The target is D,D-heptose 1,7-bisphosphate phosphatase, a bacterial enzyme that helps make the heptose sugars of lipopolysaccharide.

Target sequence: MKIIVLDRDGVINEDSDDYIKSPEEWSPVPGSLEAIAALHVDGYKVAVATNQSGLGRMLFDEIALANIHQKMCSMVEDCGGFIEGVFYCPHSPDAGCDCRKPKTGLLQRIEDELLTSLTGQYFVGDSLKDLQAARAFSMQPVLVRTGKGRLTESRLNELEGEPVPVFDNLAQFVEIGLPRTISGNHV

The binder is a nanobody of 125 residues, which starts as: DVQLVESGGGLVQPGGSLRLSCAASGRSISDYAMGWFRQAPGKAREFVVAISSGGSTYDAVSLEGRFTISRDNAKNTVYLQINSLRPEDTAVYYCASGPDLDIFDFGKEGEIAYWGQGTLVTVSS

Predicted complex (target, then binder):
Amino acid sequence: MKIIVLDRDGVINEDSDDYIKSPEEWSPVPGSLEAIAALHVDGYKVAVATNQSGLGRMLFDEIALANIHQKMCSMVEDCGGFIEGVFYCPHSPDAGCDCRKPKTGLLQRIEDELLTSLTGQYFVGDSLKDLQAARAFSMQPVLVRTGKGRLTESRLNELEGEPVPVFDNLAQFVEIGLPRTISGNHV
Amino acid sequence: DVQLVESGGGLVQPGGSLRLSCAASGRSISDYAMGWFRQAPGKAREFVVAISSGGSTYDAVSLEGRFTISRDNAKNTVYLQINSLRPEDTAVYYCASGPDLDIFDFGKEGEIAYWGQGTLVTVSS
């Protein structure tokens, strides 16, 4: 199974330091919905892995989050894409859970629920915690410059391992960063 | 499980300088991002500056670089150097941190797990 894991805030939708607390506050990064549609057409399954500490901080509730994710999934579908699942950590940072990135619990849930391996698959994020979670789970981290990604780029030297590929946005990664078989034939 | 205690606040004159300290206990701060916030009377608390475990810094653009954070891991202490003090810098200053906290996330106050009790800085003419 070809699968890609995406962070939500700063990758799919515009990030906010005030949290995204309702569907009205959620708006797509230009090009991201179309990029997810292109992934879907290319046979990729798309899963979302996101920290949502606003729930643990009581800034919004599960109903609000469900409405935000319904808007996101509907807008992706209107573009011809599909999100296989949205996996989120609802905990405050001090809760000591196993799912808040850079911990890998969300990635384990994706494997368990979608019955697939993430080993060697891409995880696209805008922050160090996304890249760290990817490395800890034997995935290939990819950085986009949207959201906090330009700031994160200045700290890539703090990550051990192979250099992290960097793209301006999700659309650029999908267009030029994925291996593609245009005609795929020996003919 | 990290306790933070600020000190060094007080009354200062405009144009002066002040150094605040934040002593941490309960755990070593060597693996933590650390930061400073302030709250002026009647205002929301606002982010000032943060430092990563590796020494990279991030500051609020509106503060014009007058605030410098530093850390001394051997003393388990973080400092805030405030230069060219202005009356609008009058505030309670808070030390802040959290597990796995990225310095670029300090602007999201809800991401902070550990707060100090604050130290008052008063700038009077």

The site spans loops and helices of the target. It includes basic residues (R57, R100, K129, K148, R155), acidic ones (D15, D17, D94, E158) and surfaces for packing (Y19, P93, P102, L151). The nanobody meets it mainly through CDR3, with help from CDR2. Numbering runs sequentially along each chain and follows no antibody scheme.

All structures and binding effects here are predicted by computation, and none is measured in a laboratory. Each round makes substitutions in the best design so far, beginning with the starting nanobody.

## Round 1: F104Y+A113D

What is the expected binding outcome of F104Y+A113D?

Binding is likely much impaired, so the starting design stays. Binder F104 lies against target K148, L151, T152 and R155, and binder A113 against target D94. The variant has no reliable pose. An aspartate at 113 could repel D94, but its effect cannot be separated from that of the new hydroxyl at 104.

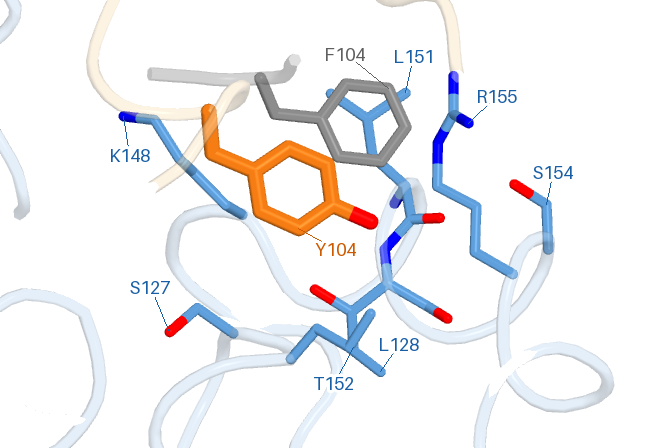
F104Y is shown near target K148, L151, T152 and R155, with the old side chain gray, the new one orange and target residues blue. Each close-up shows one of several predicted models, with close polar atoms joined by dashes; only those that persist from model to model count as bonds in the text.

## Round 2: I112V+A113D

Does I112V+A113D improve or worsen predicted binding?

It worsens it greatly, and the variant cannot be placed with confidence. Binder I112 makes a backbone hydrogen bond to target R57, which valine could in principle keep. Suspicion therefore falls again on an acid beside target D94, although A113D is not tested alone.

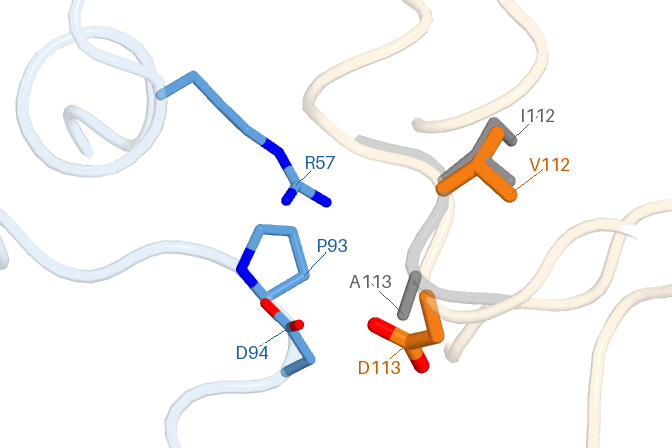
I112V+A113D is laid onto the earlier pose beside target R57, P93 and D94.

## Round 3: Y58T+D100E

How does predicted affinity change with Y58T+D100E?

It falls steeply. Binder Y58 in CDR2 rests on target L151, and binder D100 on target P102. Threonine may be too short to replace the ring, and glutamate may reach too far, but no dependable pose is available to check either idea.

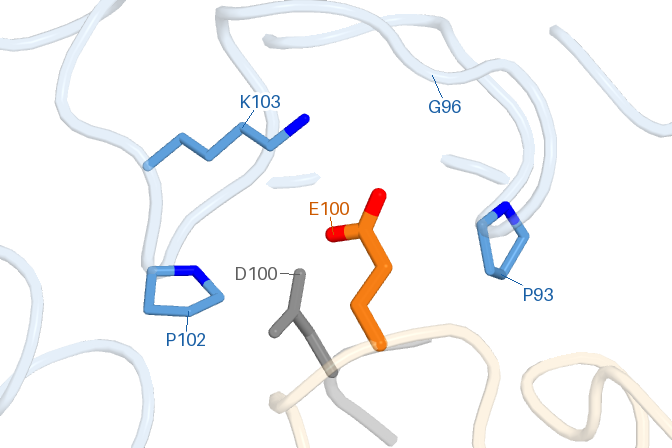
D100E is shown near target P93, G96, P102 and K103.

## Round 4: G107Y+K108V

How is G107Y+K108V expected to compare with the best design so far?

It likely binds far less well, and its placement is uncertain. Binder K108 forms a salt bridge with target D15 and lies along D17 and Y19. Valine has neither that charge nor that reach. Tyrosine also adds bulk where binder G107 only grazes target D17.

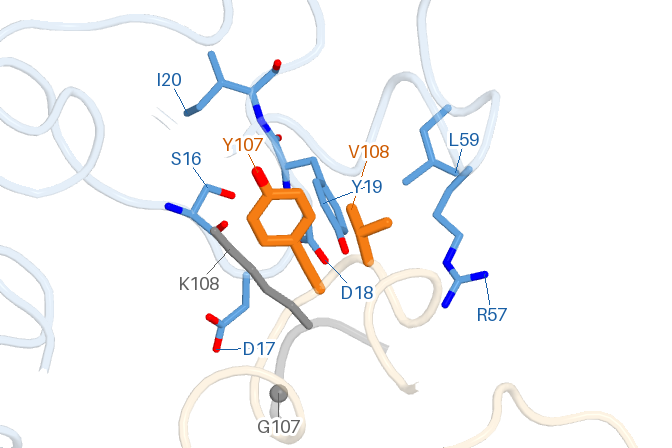
G107Y+K108V is overlaid on the earlier pose near target D17, Y19 and R57.

## Round 5: D100L+E111K

Is D100L+E111K predicted to help or harm binding?

It harms it severely, leaving no credible pose. Binder E111 hydrogen bonds to target Y19 and S53 and pairs with target R100, so lysine plausibly turns an attraction into a repulsion. D100L also removes an acid next to target P102 and may share the blame.

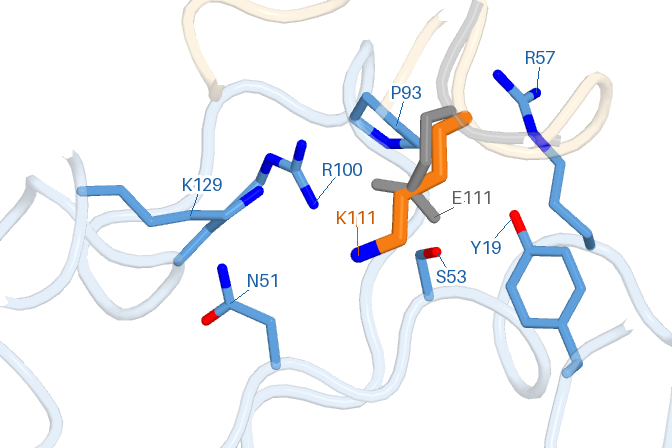
E111K is laid onto the earlier pose among target Y19, S53, R57 and R100.

## Round 6: S52D+G107H

What happens to predicted affinity with S52D+G107H?

It drops sharply. Binder S52 only brushes target R155 and E158, and binder G107 is at the edge of contact with target D17. Aspartate might repel E158, or histidine might crowd the loop. With no trustworthy new pose, these faint contacts do not explain the loss.

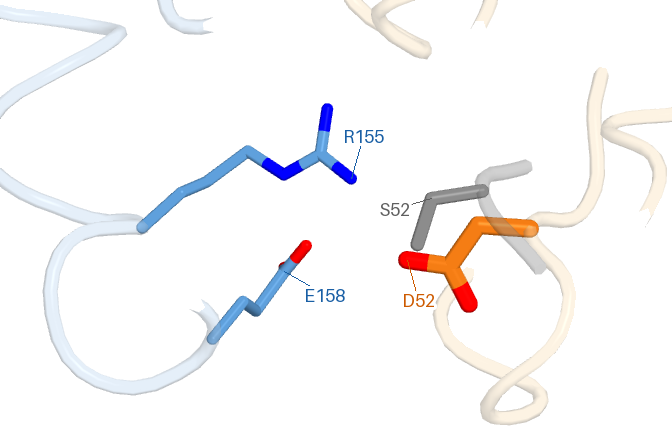
S52D is shown beside target R155 and E158.

## Round 7: P99S+G107A

What binding outcome is expected from P99S+G107A?

Binding is likely much weaker, and the complex is not reliably modelled. Binder P99 and G107 scarcely reach target P93 and D17, respectively, so contacts explain little. Proline restricts a backbone and glycine frees it, so replacing them may alter the shape of CDR3.

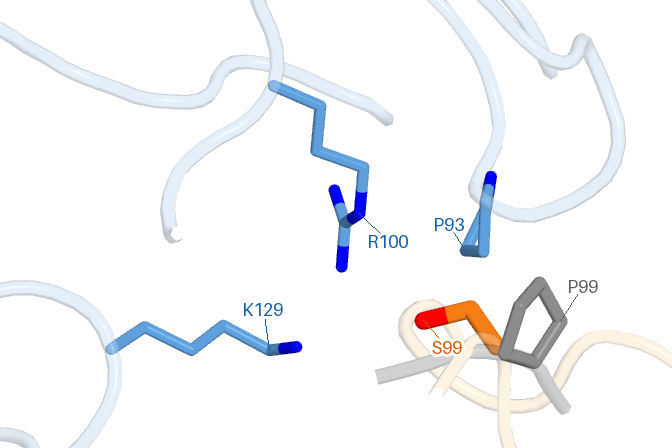
P99S is shown with target P93, R100 and K129.

## Round 8: D102E+F104I

Does D102E+F104I improve or worsen modelled binding?

It worsens it, and the starting design is kept. Binder D102 forms a salt bridge with target R155, whereas E102 pairs with target R100 and leans on K129. Binder I104 keeps target K148 and L151 and adds S127, but loses the ring's contact with T152 and R155.

Elsewhere, binder Y58 moves from target L151 to R155, and binder P99 settles on target P93. Binder S56 loses its hydrogen bond to target E158, and binder D100 leaves target P102. The new contacts apparently do not make up for the old.

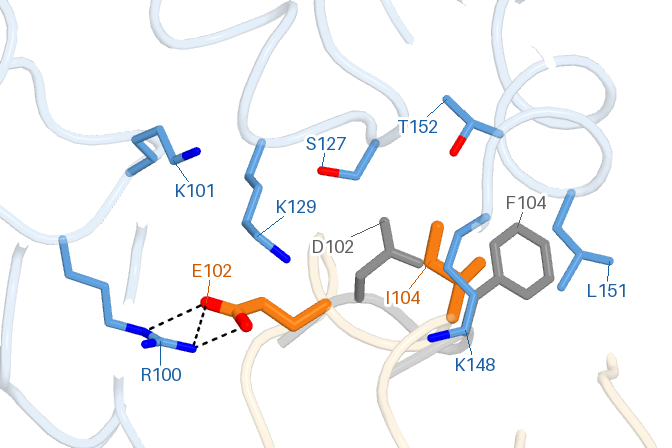
D102E+F104I is shown near target R100, S127, K129, K148 and L151.

## Round 9: I103W+G107Y

How does predicted affinity respond to I103W+G107Y?

It falls a long way, and no convincing pose emerges. Binder I103 sits against target R155, and binder G107 is close to target D17. Both substitutions introduce large rings, so crowding at either position is a reasonable guess.

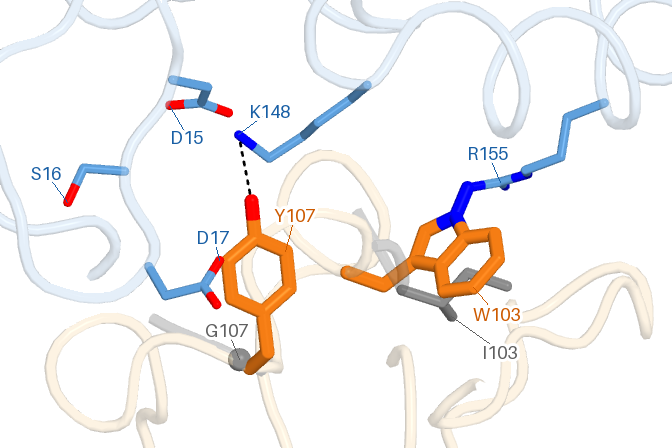
I103W+G107Y is shown near target D15, D17, K148 and R155.

## Round 10: D102W+E111M

What is D102W+E111M expected to do to binding?

It likely impairs it badly. Binder D102 and E111 form salt bridges with target R155 and R100, respectively, and E111 also hydrogen bonds to target Y19 and S53. The new contacts are unknown, but uncharged, greasy side chains seem a poor match for these partners.

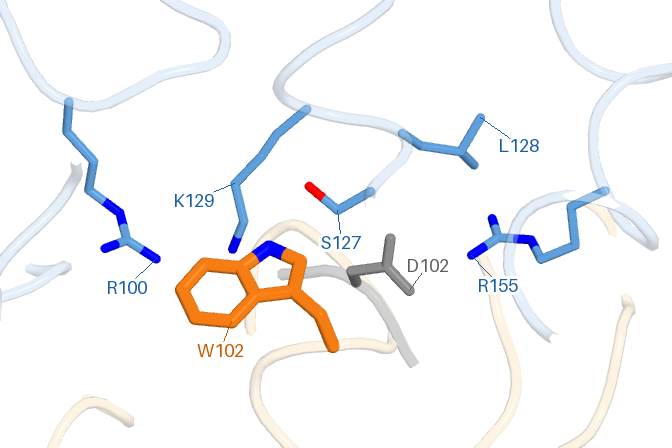
D102W is overlaid on the earlier pose near target R100, K129 and R155.

## Round 11: S56A+I103Y

Is predicted binding better or worse with S56A+I103Y?

It is far worse, with no settled placement on the target. Alanine lacks the hydroxyl that lets binder S56 hydrogen bond to target E158. Tyrosine at 103 changes the shape presented to target R155. Either could account for the loss.

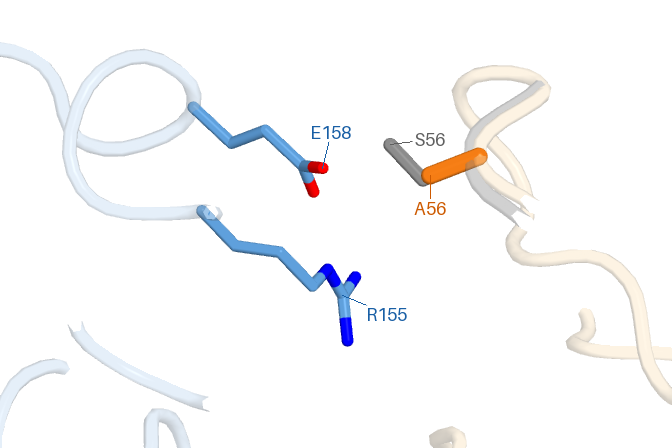
S56A is laid onto the earlier pose beside target R155 and E158.

## Round 12: P99I+K108P

What change in predicted affinity follows P99I+K108P?

Affinity falls heavily, and the pose is left in doubt. Proline at 108 cannot keep the lysine's salt bridge to target D15 and may disturb the packing along D17 and Y19. P99I meanwhile removes a backbone restraint near target P93, so the loop may change shape too.

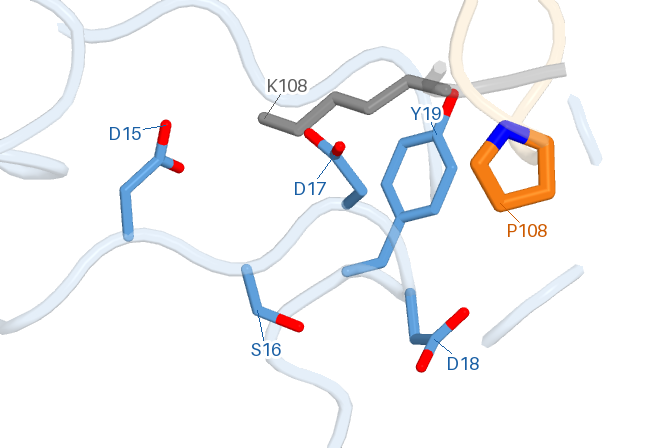
K108P is overlaid on the earlier pose near target D15, D17 and Y19.

## Round 13: F104D+G107A

What is the expected binding outcome of F104D+G107A?

Binding is likely improved, and this becomes the best design so far. Binder D104 gives up the ring's contacts with target L151, T152 and R155, stays against K148 and gains a salt bridge to K129. Binder A107 now rests on target D17, which glycine hardly reaches.

The pose shifts. Binder S52 meets target R155, and binder S56 switches its hydrogen bonding from target E158 to S154. Binder D100 leaves target P102, and binder D102 loses its bridge to target R155. An acid near lysines and a small added methyl are both plausible gains, though neither is isolated. G107A also appears in round 7, so that loss may reflect P99S or the pairing.

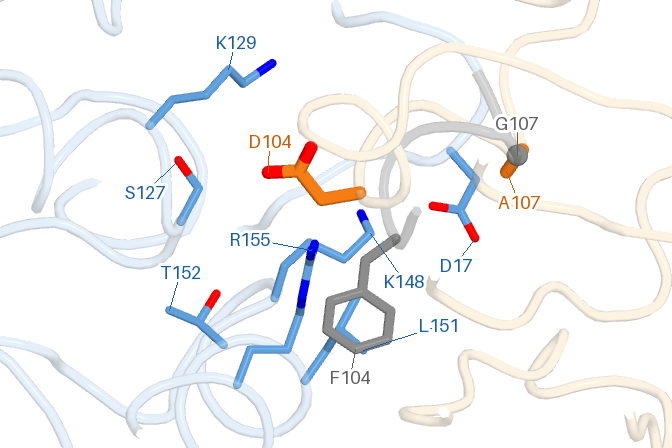
F104D+G107A is shown with target D17, K129, K148, L151 and R155.

## Round 14: L101D+D104F

Does L101D+D104F improve or worsen predicted binding?

It improves it, and both substitutions are carried forward alongside G107A. Binder L101 lies against target P102, L128 and Q132. D101 instead makes a salt bridge and a backbone hydrogen bond to target R155, despite the like charge of E158 nearby. The restored F104 trades target K129 and K148 for packing on L151 and R155.

The pose shifts again. Binder S56 returns from target S154 to E158, binder S52 leaves target R155, and binder P99 and D100 settle on target P93 and P102. The gain may come from offering R155 both an acid and a ring.

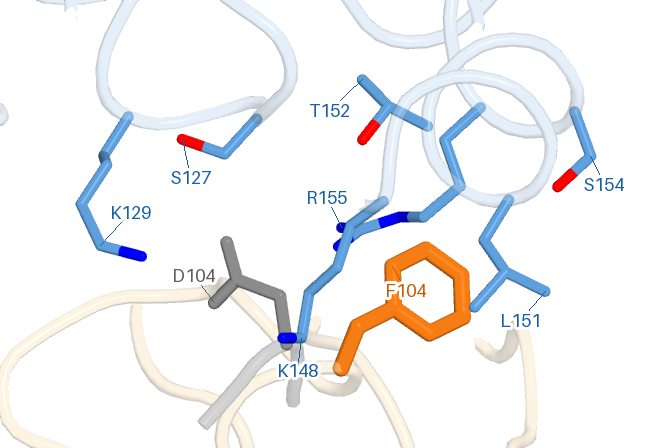
D104F is shown among target K129, K148, L151 and R155.

## Round 15: F104S+E111D

How does predicted affinity change with F104S+E111D?

It falls steeply, so neither substitution is kept. Binder S104 touches target K148 in place of L151 and R155. Binder D111 still hydrogen bonds to target Y19 and S53 and gains contact with P93, but loses the salt bridge to R100, probably because it is shorter. Binder S56 gains contact with target R155, while binder A113 leaves target P93. The lost ring, the lost bridge or both may be responsible.

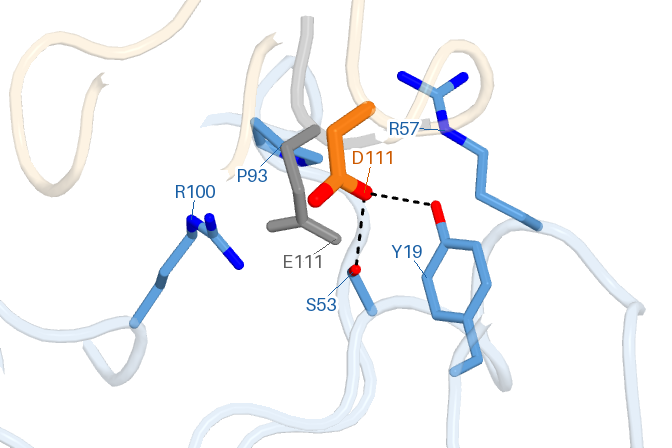
E111D is shown with target Y19, S53, R57, P93 and R100.

## Round 16: D102W+K108E

How is D102W+K108E expected to compare with the best design so far?

Binding is likely much impaired, with no reliable pose, and the variant is set aside. Binder D102 now pairs with target K129, a salt bridge that tryptophan cannot make. Binder K108 pairs with target D15 and hydrogen bonds to the backbone of S16. Glutamate might ease the repulsion from target K148, but it would face the acidic D15 and D17.

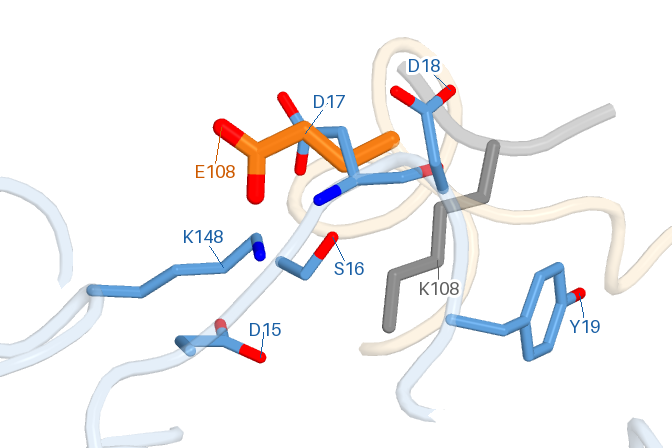
K108E is laid onto the earlier pose near target D15, S16, D17 and K148.

## Round 17: D101T+D105S

Is D101T+D105S predicted to help or harm binding?

It harms it greatly, and the best design so far stands. Binder D101 forms a salt bridge with target R155, and binder D105 with target R100 and K129. The variant cannot be placed with confidence, but neutral hydroxyl groups would presumably replace those charged attractions poorly.

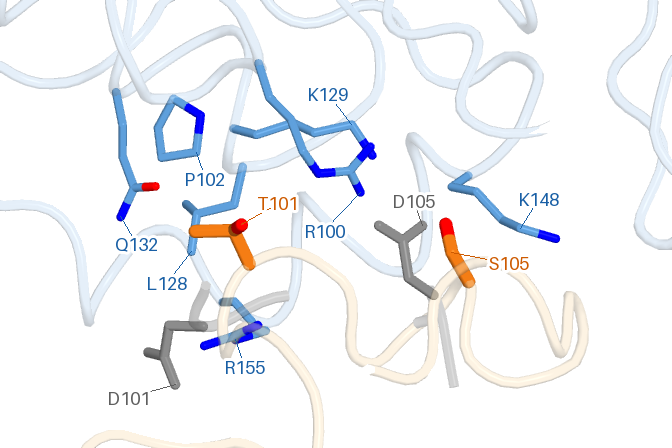
D101T+D105S is shown near target R100, K129, K148 and R155.

## The best design and what the target favors

The best design overall comes from round 14: DVQLVESGGGLVQPGGSLRLSCAASGRSISDYAMGWFRQAPGKAREFVVAISSGGSTYDAVSLEGRFTISRDNAKNTVYLQINSLRPEDTAVYYCASGPDDDIFDFAKEGEIAYWGQGTLVTVSS

It differs from the start by L101D+G107A. Its predicted binding is far better, and its interface is modelled with confidence.

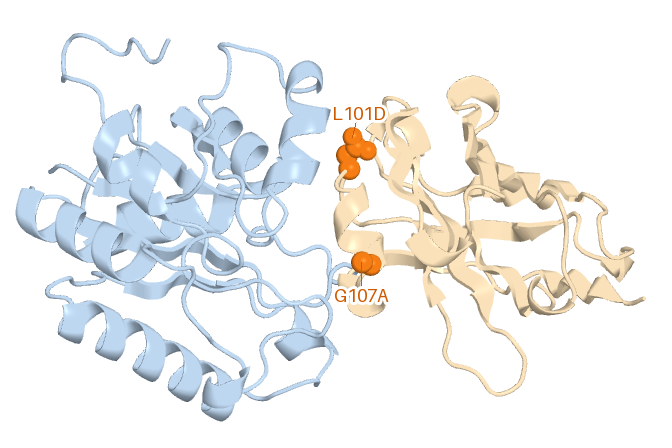
The whole final complex is shown with the target pale blue, the binder pale orange and the side chains of L101D+G107A as orange spheres.

The predictions favor an acidic CDR3 facing the target's basic residues. Binder D100, D105 and E111 pair with target R100, binder D102 and D105 with target K129, and binder D101 with target R155. At 111, glutamate appears to have the length to reach target R100 while hydrogen bonding to Y19 and S53. Binder K108 supplies the opposite charge for target D15.

Around these charges, the favored design sets binder Y58, I103 and F104 against the target helix bearing L151 and R155, although aspartate at 104 is accommodated in a shifted pose. It keeps a hydroxyl at binder 56 for target E158, proline at 99 against target P93, and small alanines at 107 and 113. Binder G110 and I112 hold target R57 through backbone hydrogen bonds.

The predictions disfavor variants that remove or reverse the paired charges, put large rings at binder 102, 103 or 107, replace binder P99, or place an acid at 113 beside target D94. Because every round changes two positions, each of these preferences remains an inference.